Designing a minibinder for a HigB family toxin

The target is a type II toxin-antitoxin system HigB family toxin from Dyadobacter.

Target sequence: MFCSNNREFAHPLDRWYDQALKANWASFSDVKQTCNSVDSIGNALFVFNIGGNKCRLIARILFKKRTLYIRFIGTHKEYDKVNLSKL

Starting minibinder sequence: QRREILFLPAFSGNRKAFEAFLETLVKHADPEDEELIAALREGAEGELAEYYSEPQRRLFKKAVERLQ

A model of the two together, with the target as the first chain:
Amino acid sequence: MFCSNNREFAHPLDRWYDQALKANWASFSDVKQTCNSVDSIGNALFVFNIGGNKCRLIARILFKKRTLYIRFIGTHKEYDKVNLSKL
Amino acid sequence: QRREILFLPAFSGNRKAFEAFLETLVKHADPEDEELIAALREGAEGELAEYYSEPQRRLFKKAVERLQ
């Protein structure tokens, strides 16, 4: 949990996480106002581009429950290989 | 001010990003969030553990320990 040379991911992910914790997201429109680059990919799944497209994060967002389930974290290239039907 | 609970049944595609996310999660988490702690345990040794490497499972375990 320490000793990581992940500065490329750490600061952008920390910023994203803080935004997600504090946000009052009730719809995709609200998420997009906070995170301009977010895309909806169906089944309540949303793809975030974090750190200038260095990191892709997929979350299932349950707006009424106010819960995010993180389903994937990786690079753009790793995201291209994800089997979305398994999420 | 409202809080969102982040639950982790996640498939990680990048080790460094995965570590950074767990570090961030622990930094911001409410240690009384039992649902989050249960989700982290599932990654460490539960039904979701099969999707993770042993180093990743140890990170989940450490995350649970830091929240307790």
């Amino acid at each position: 949990m320490f000793c990581s040379n992940n500065r490329e991911f750490a600061h952008p992910l920390d910023r994203w996480y803080d935004q997600a914790l504090k946000a009052n997201w009730a719809s995709f429109s609200d998420v997009k106002q906070t995170c301009n680059s977010v895309d909806s990919i169906g089944n309540a799944l949303f793809v975030f581009n974090i750190g200038g497209n260095k990191c892709r994060l997929i979350a299932r967002i349950l707006f009424k429950k106010r819960t995010l389930y993180i389903r994937f974290i990786g690079t753009h290239k790793e995201y291209d290989k994800v089997n979305l039907s398994k999420l | 001010q409202r809080r969102e609970i982040l639950f982790l049944p996640a498939f990680s595609g990048n080790r460094k990003a995965f570590e950074a996310f767990l570090e961030t999660l622990v930094k911001h988490a409410d240690p009384e969030d039992e649902e989050l702690i249960a989700a982290l345990r599932e990654g460490a040794e539960g039904e979701l553990a099969e999707y993770y490497s042993e180093p990743q499972r140890r990170l989940f375990k450490k995350a649970v320990e830091r929240l307790q």

All structures and outcomes here are computed rather than measured, with each replacement judged by how a prediction rates the interface.

What happens with K16M+F18M+L25H, all in the binder's first helix? The variant scores below the starting design. Binder Lys16 rests against target Asn6 and Phe9, Phe18 grazes target Ile73, and Leu25 lies against target Tyr17. After the replacements the binder cannot be placed reliably, and the loss cannot be assigned to any one of them. The starting design remains the incumbent, the best so far and the base for the next variant.

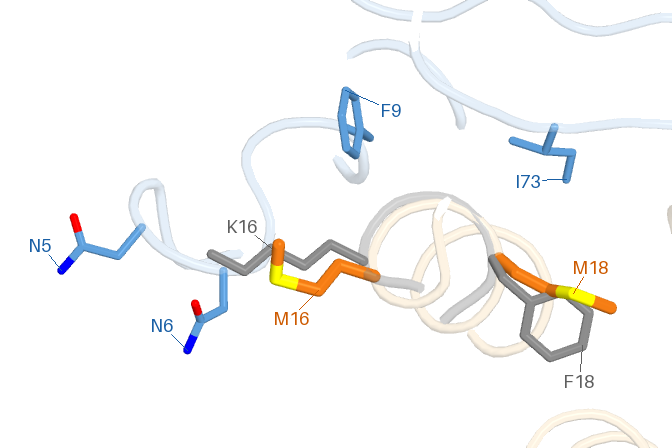
K16M and F18M near target Asn6, Phe9 and Ile73, with old side chains gray, new ones orange and target residues blue. Dashes in these pictures mark polar contacts in a single prediction; the text goes by what most predictions agree on, which may be fewer bonds.

How does T24V fare in the same helix? It comes out ahead in the prediction and becomes the incumbent. Binder Thr24 sits against target Asp14 and Tyr17, and valine keeps both while adding target Leu13. The two side chains have nearly the same shape, so exchanging a hydroxyl for a methyl probably suits this partly nonpolar patch. Farther away, binder Arg3 gains hydrogen bonds to the backbone of target Ala20 and Ala23, plus contact with Leu68.

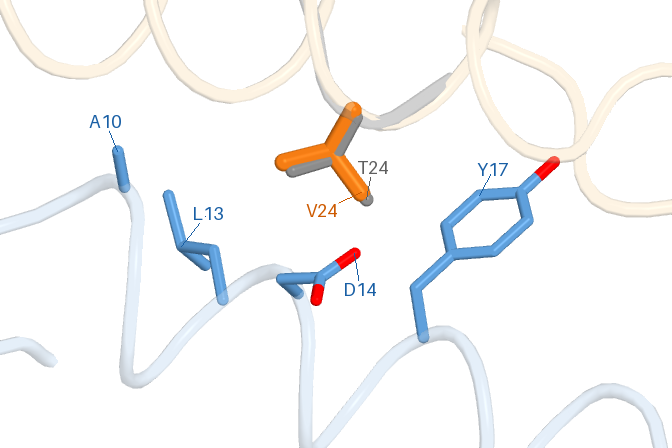
T24V beside target Ala10, Leu13, Asp14 and Tyr17.

What does F21R do on that helix face? It falls far behind the incumbent. Binder Phe21 nestles among target Leu13, Trp16, Tyr17, Leu57, Ile70 and Ile73, whereas the arginine variant has no dependable binding position. The likely cost is putting a charge into a hydrophobic pocket.

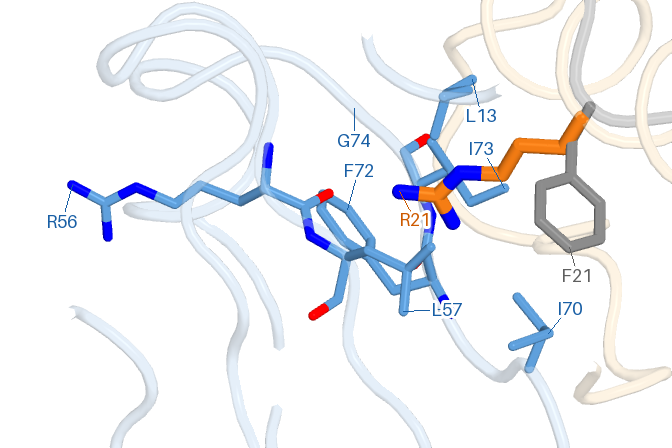
F21R laid onto the incumbent's pose, near target Leu13, Leu57, Ile70 and Ile73.

And L8F, in the loop after the binder's strand? It scores about level with the incumbent and is not kept. Binder Leu8 touches target Tyr69 and shares a backbone hydrogen bond with Ile70, while phenylalanine only brushes Ile70. Binder Glu4 and Phe11 also lose contacts, and Asn14 gains one with target Gly74. These shifts do not readily explain the tie.

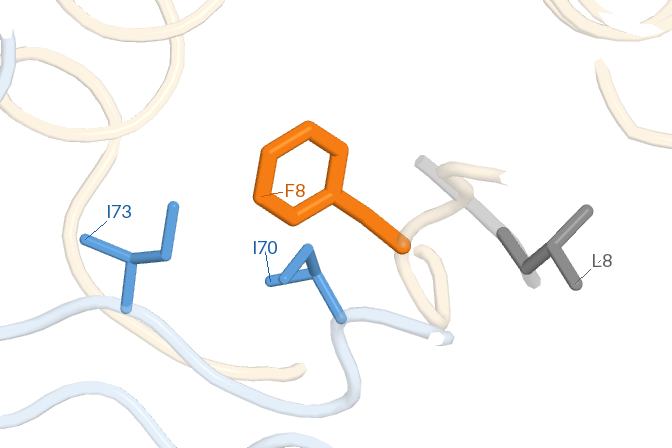
L8F near target Ile70 and Ile73, with the old binder laid onto the new pose.

What about L8P+H28S, in that loop and the first helix? The pair is inferior by the score. Binder His28 hydrogen bonds to target Asp14 and leans on Tyr17 and Asp18, but the variant's placement is too uncertain to read contacts. Serine may be too short to do the same job, and proline, lacking an amide hydrogen, may disturb binder Leu8's backbone pairing with target Ile70.

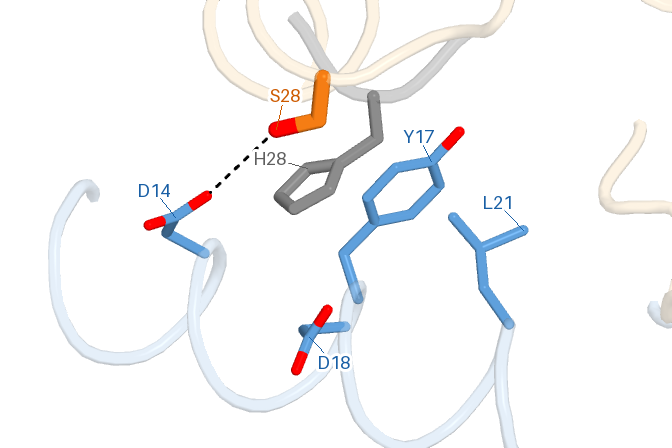
H28S beside target Asp14, Tyr17, Asp18 and Leu21.

Where do the charge reversals R3E+E23K lead? They come out behind in the prediction. Arg3, in the binder's opening loop, bonds to the backbone of target Ala20 and Ala23 and lies against Trp25 and Leu68; glutamate merely skims target Arg66. In the first helix, binder Glu23 touches target Phe2, while lysine just reaches target Asn6. Both sites lose contacts, so either could be responsible.

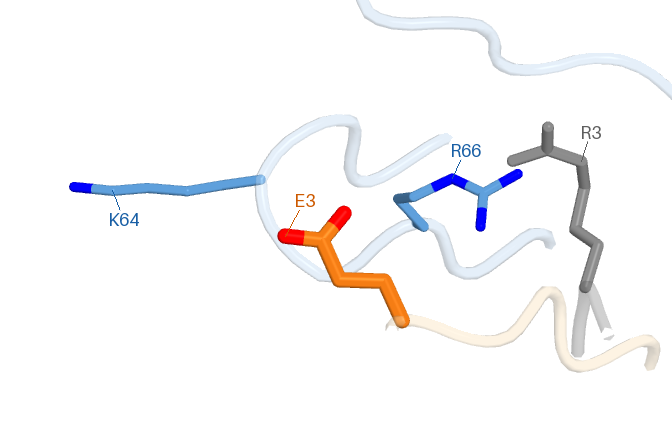
R3E near target Lys64 and Arg66, with the old binder laid onto the new pose.

How does the first helix take E23F+H28N? This variant scores below the incumbent. Binder Phe23 keeps the contact with target Phe2. Binder Asn28 retains the hydrogen bond to target Asp14 and the contact with Tyr17, but lets go of Asp18, and binder Glu4 parts from target Thr67. These modest losses may matter, though neither replacement is tested alone.

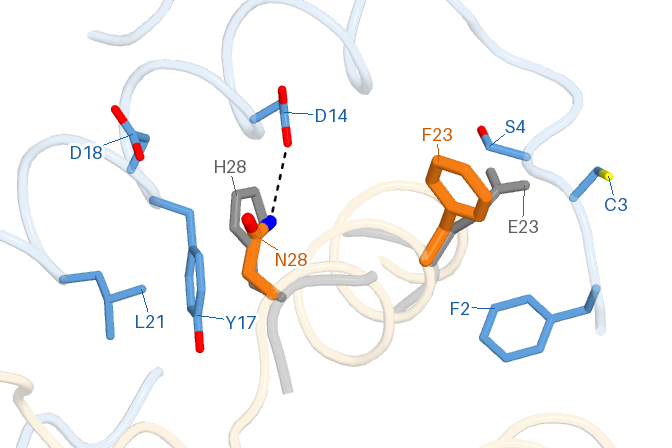
E23F and H28N with target Phe2, Cys3, Asp14, Tyr17 and Asp18.

What follows from introducing glycines with S12G+V26G? The prediction puts the variant behind. Binder Ser12, in a loop, pairs its backbone with target Arg71, while Val26 in the first helix has no steady target contact. With the glycines, no reliable complex emerges. Added flexibility could loosen the loop, the helix or both.

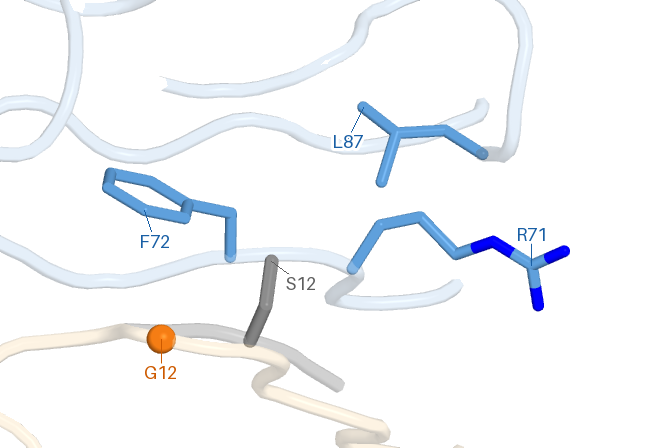
S12G near target Arg71, Phe72 and Leu87.

What is the effect of E19Q+V26S in the first helix? It is inferior by the score. Binder Glu19 grazes target Cys3 and Asn6, glutamine grazes only Asn6, and position 26 still lacks a steady partner. Binder Ser12 loses its backbone bond to target Arg71 as binder Asn14 gains one to target Glu78. The contacts explain little, although serine's weak preference for helices might contribute.

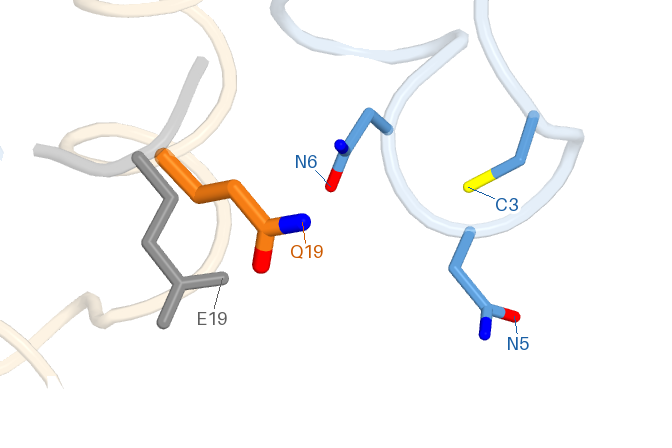
E19Q near target Cys3, Asn5 and Asn6.

How does an acid do at position 21, with F21E? It scores far below the incumbent. The binder gives up the ring that sits among target Leu13, Tyr17, Ile70 and their neighbors, and can no longer be docked with confidence. Since both charges fare badly here, the pocket appears to need a nonpolar occupant.

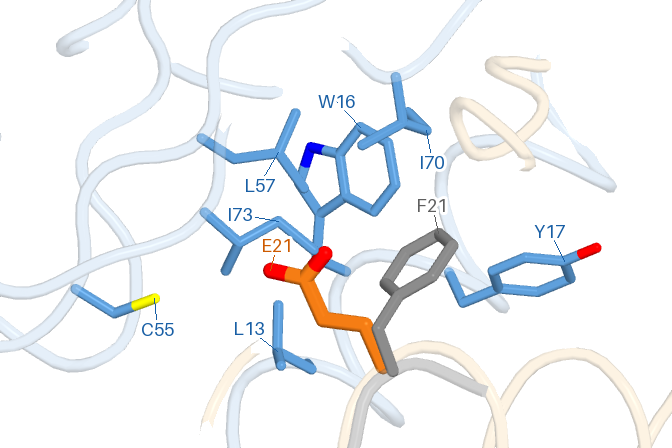
F21E laid onto the incumbent's pose, among target Leu13, Trp16, Tyr17, Ile70 and Ile73.

What does L6Y bring to the binder's strand? The result is roughly a tie, so leucine stays. Both residues pair their backbones with target Leu68 and Ile70 and rest on Tyr69. Tyrosine adds target Thr67, while binder Pro9 loses a hydrogen bond to target Arg71. Backbone pairing may matter more here than the choice between these side chains.

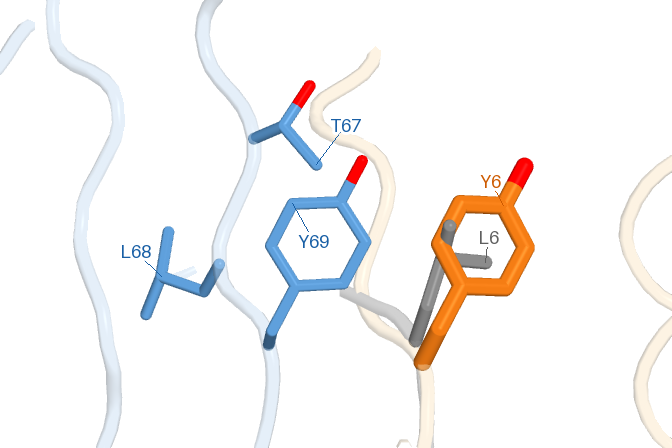
L6Y alongside target Thr67, Leu68 and Tyr69.

And a larger side chain in the first helix, with V26F? It comes out behind. Neither residue touches the target steadily, which suggests an indirect effect. Binder Ser12, Ala17 and His28 lose their respective contacts with target Arg71, Ile73 and Asp18. New contacts from binder Arg3 to target Trp25 and from binder Leu6 to target Thr67 apparently do not compensate.

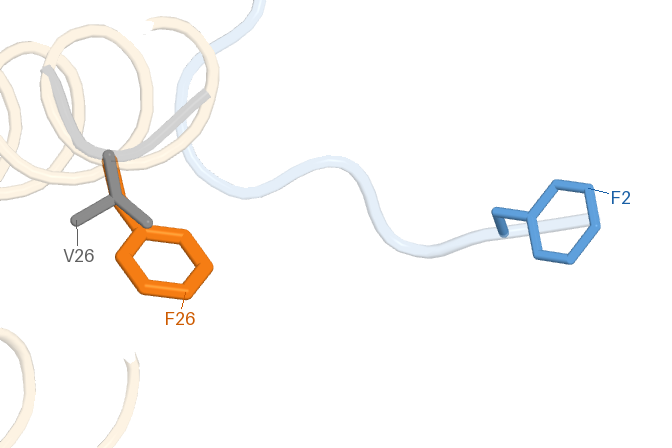
V26F with target Phe2.

What comes of L8W+N14V+V24E? The variant is far inferior by the score. In the incumbent's loop, Leu8 pairs with target Ile70, and Asn14 bonds to target Ile73 and Glu78 while touching Phe9. The variant has no trustworthy placement. Valine cannot make a side-chain hydrogen bond, tryptophan adds bulk, and glutamate at 24 would bring charge toward target Leu13, so all three are plausible causes.

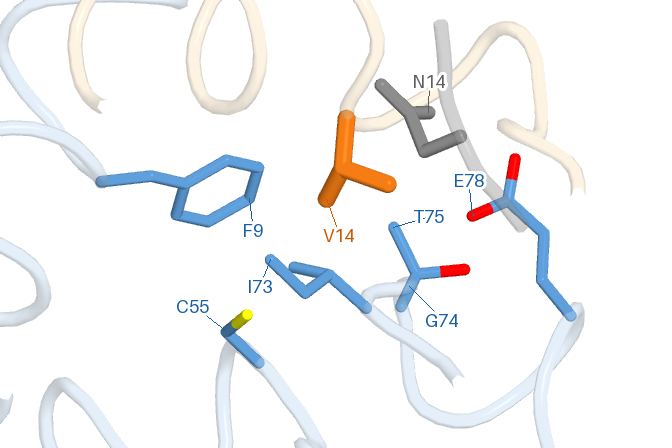
N14V near target Phe9, Ile73, Gly74 and Glu78.

How do the nonpolar replacements R3V+H28I compare? They land far behind in the prediction. Binder Arg3 hydrogen bonds to the target backbone at Ala20 and Ala23, and binder His28 to target Asp14. Neither new side chain can form such bonds, which may be why the modelled binder finds no settled position.

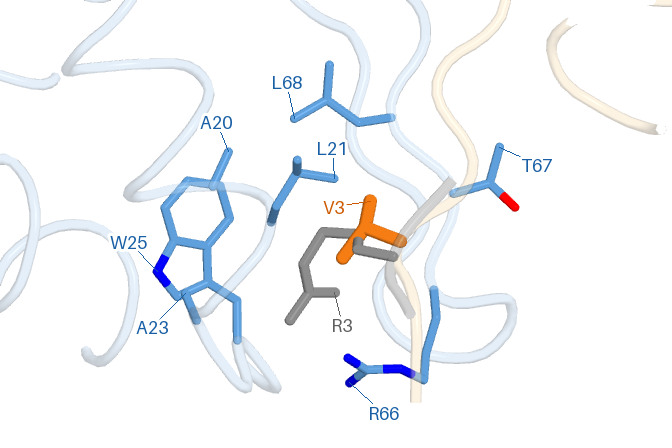
R3V near target Ala20, Ala23, Trp25 and Leu68.

What about L8Y+E23D+R66Y, spread over the loop and the first and third helices? The variant is superior by the score, and all three replacements enter the incumbent. Binder Tyr8 keeps leucine's contacts. Where binder Glu23 only touched target Phe2, aspartate hydrogen bonds to the backbone of target Phe2, Cys3 and Ser4 and touches Met1 and Cys3. Binder Tyr66 rests on target Phe2, which arginine hardly reached. Binder Leu59 and Ala63 also meet target Cys3 and Phe2 respectively, though binder Ser12 loses its bond to target Arg71. A closer hold on the target's N-terminus seems the likely benefit, but no single replacement can take the credit.

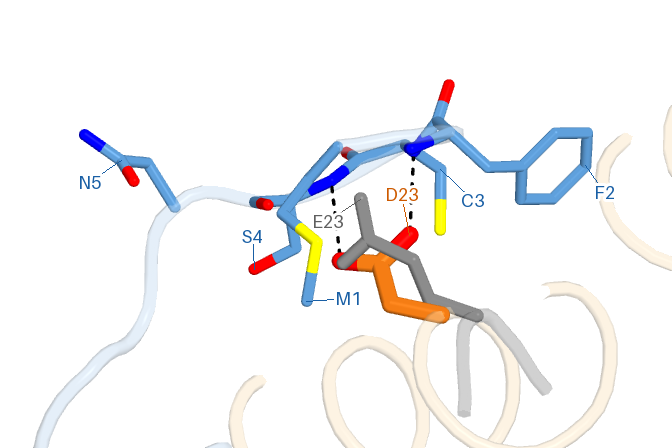
E23D beside target Met1, Phe2, Cys3 and Ser4.

What happens with R3M+F7Y, on either side of the binder's strand? The pair scores far below the new incumbent. Binder Arg3 now hydrogen bonds to target Leu21 and Ala23; methionine lies against target Arg66, Thr67 and Leu68 without those bonds. Binder Tyr7 touches target Ile70 as phenylalanine did, while binder Phe21 loses target Leu13 and Leu57. The missing bonds and looser pocket could explain the drop, although tyrosine's part is not isolated.

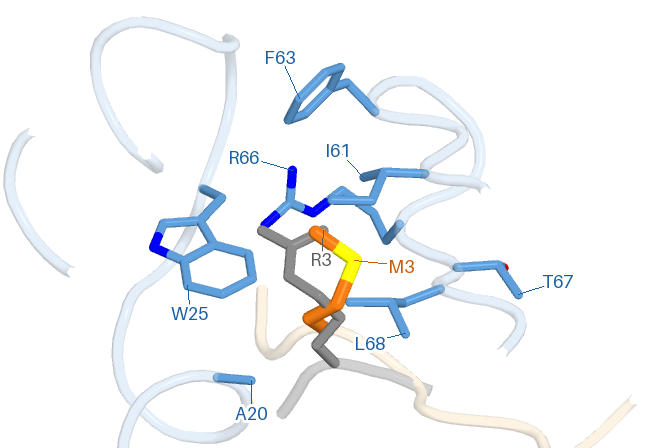
R3M near target Trp25, Arg66, Thr67 and Leu68.

How does R3H+A10L fare in the same two loops? It comes out far ahead and takes over as the incumbent. Binder His3 bonds to the backbone of target Ala20, Leu21 and Ala23 and sits against Trp25, Arg66 and Leu68. Being mostly neutral, it probably eases the repulsion between binder Arg3 and target Arg66. Binder Ala10 scarcely reached target Arg71, whereas leucine covers target Ile70, Arg71, Phe72 and Ile73. Binder Phe11 gains a backbone bond to target Ile73, while binder Tyr8 loses its own to target Ile70. Either replacement, or both, could drive the gain.

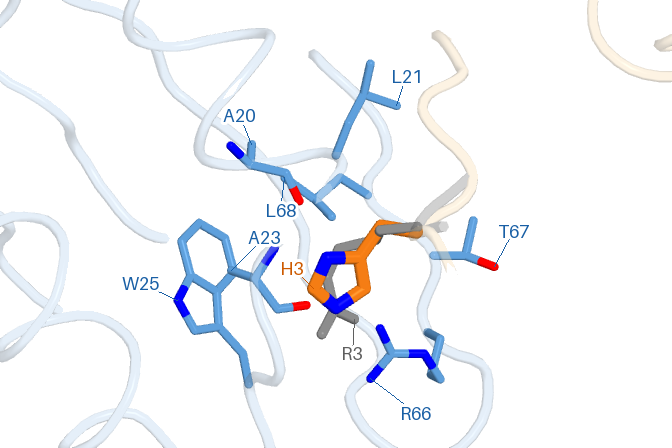
R3H among target Ala20, Leu21, Ala23, Trp25, Arg66 and Leu68.

What does V24L+V26S+H28L do to the first helix? The prediction leaves it far behind. In the incumbent, Val24 fits among target Ala10, Leu13, Asp14 and Tyr17, Val26 now touches target Phe2, and His28 bonds to target Asp14. The variant yields no credible arrangement. Crowding at 24, a smaller side chain at 26 and the loss of hydrogen bonding at 28 may each contribute.

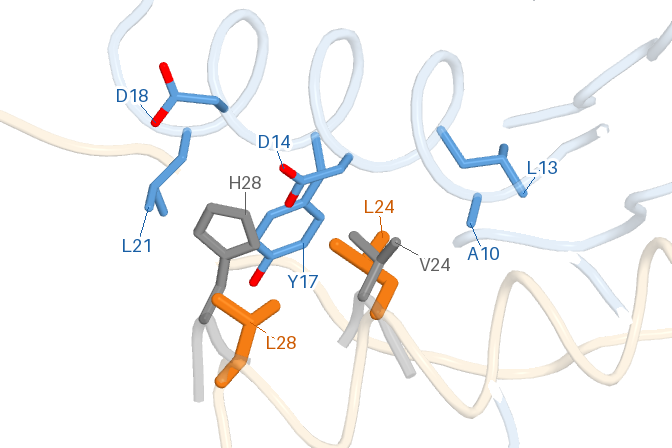
V24L and H28L with target Leu13, Asp14, Tyr17, Asp18 and Leu21.

The best design overall is therefore the incumbent carrying R3H+L8Y+A10L+E23D+T24V+R66Y. It scores far above the starting design, and its interface is predicted with confidence.

Final sequence: QRHEILFYPLFSGNRKAFEAFLDVLVKHADPEDEELIAALREGAEGELAEYYSEPQRRLFKKAVEYLQ

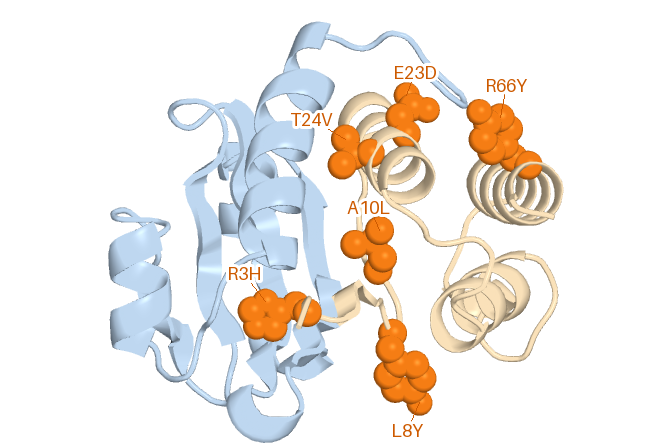
The whole final complex, with the target pale blue, the binder pale orange and side chains that differ from the start as orange spheres.

The predictions favor a binder whose strand and following loop pair with the target backbone from Arg66 to Ile73, while a helix supplies a nonpolar center. That center is binder Phe21, against target Tyr17, Ile70 and Ile73, supported by a compact valine at 24. In the best combination, binder Leu10 adds nonpolar contact along the target strand, and aromatic Tyr66 covers target Phe2.

Around this center, the favored binder side chains make hydrogen bonds: His3 to the target backbone at Ala20 and Ala23, Asn14 to target Glu78, Asp23 to the target's N-terminal backbone, and His28 to target Asp14. The evidence for these comes from combined replacements. Binder positions 6 and 8 tolerate the aromatic residues tested singly, with no predicted gain. The predictions argue most clearly against charge at 21 and, more tentatively, against nonpolar residues at 3 and 28, larger ones at 24, and proline or glycine in the loop after the strand. They also favor leaving Val26 alone, since every variant that replaces it falls behind, even when it has no steady target contact.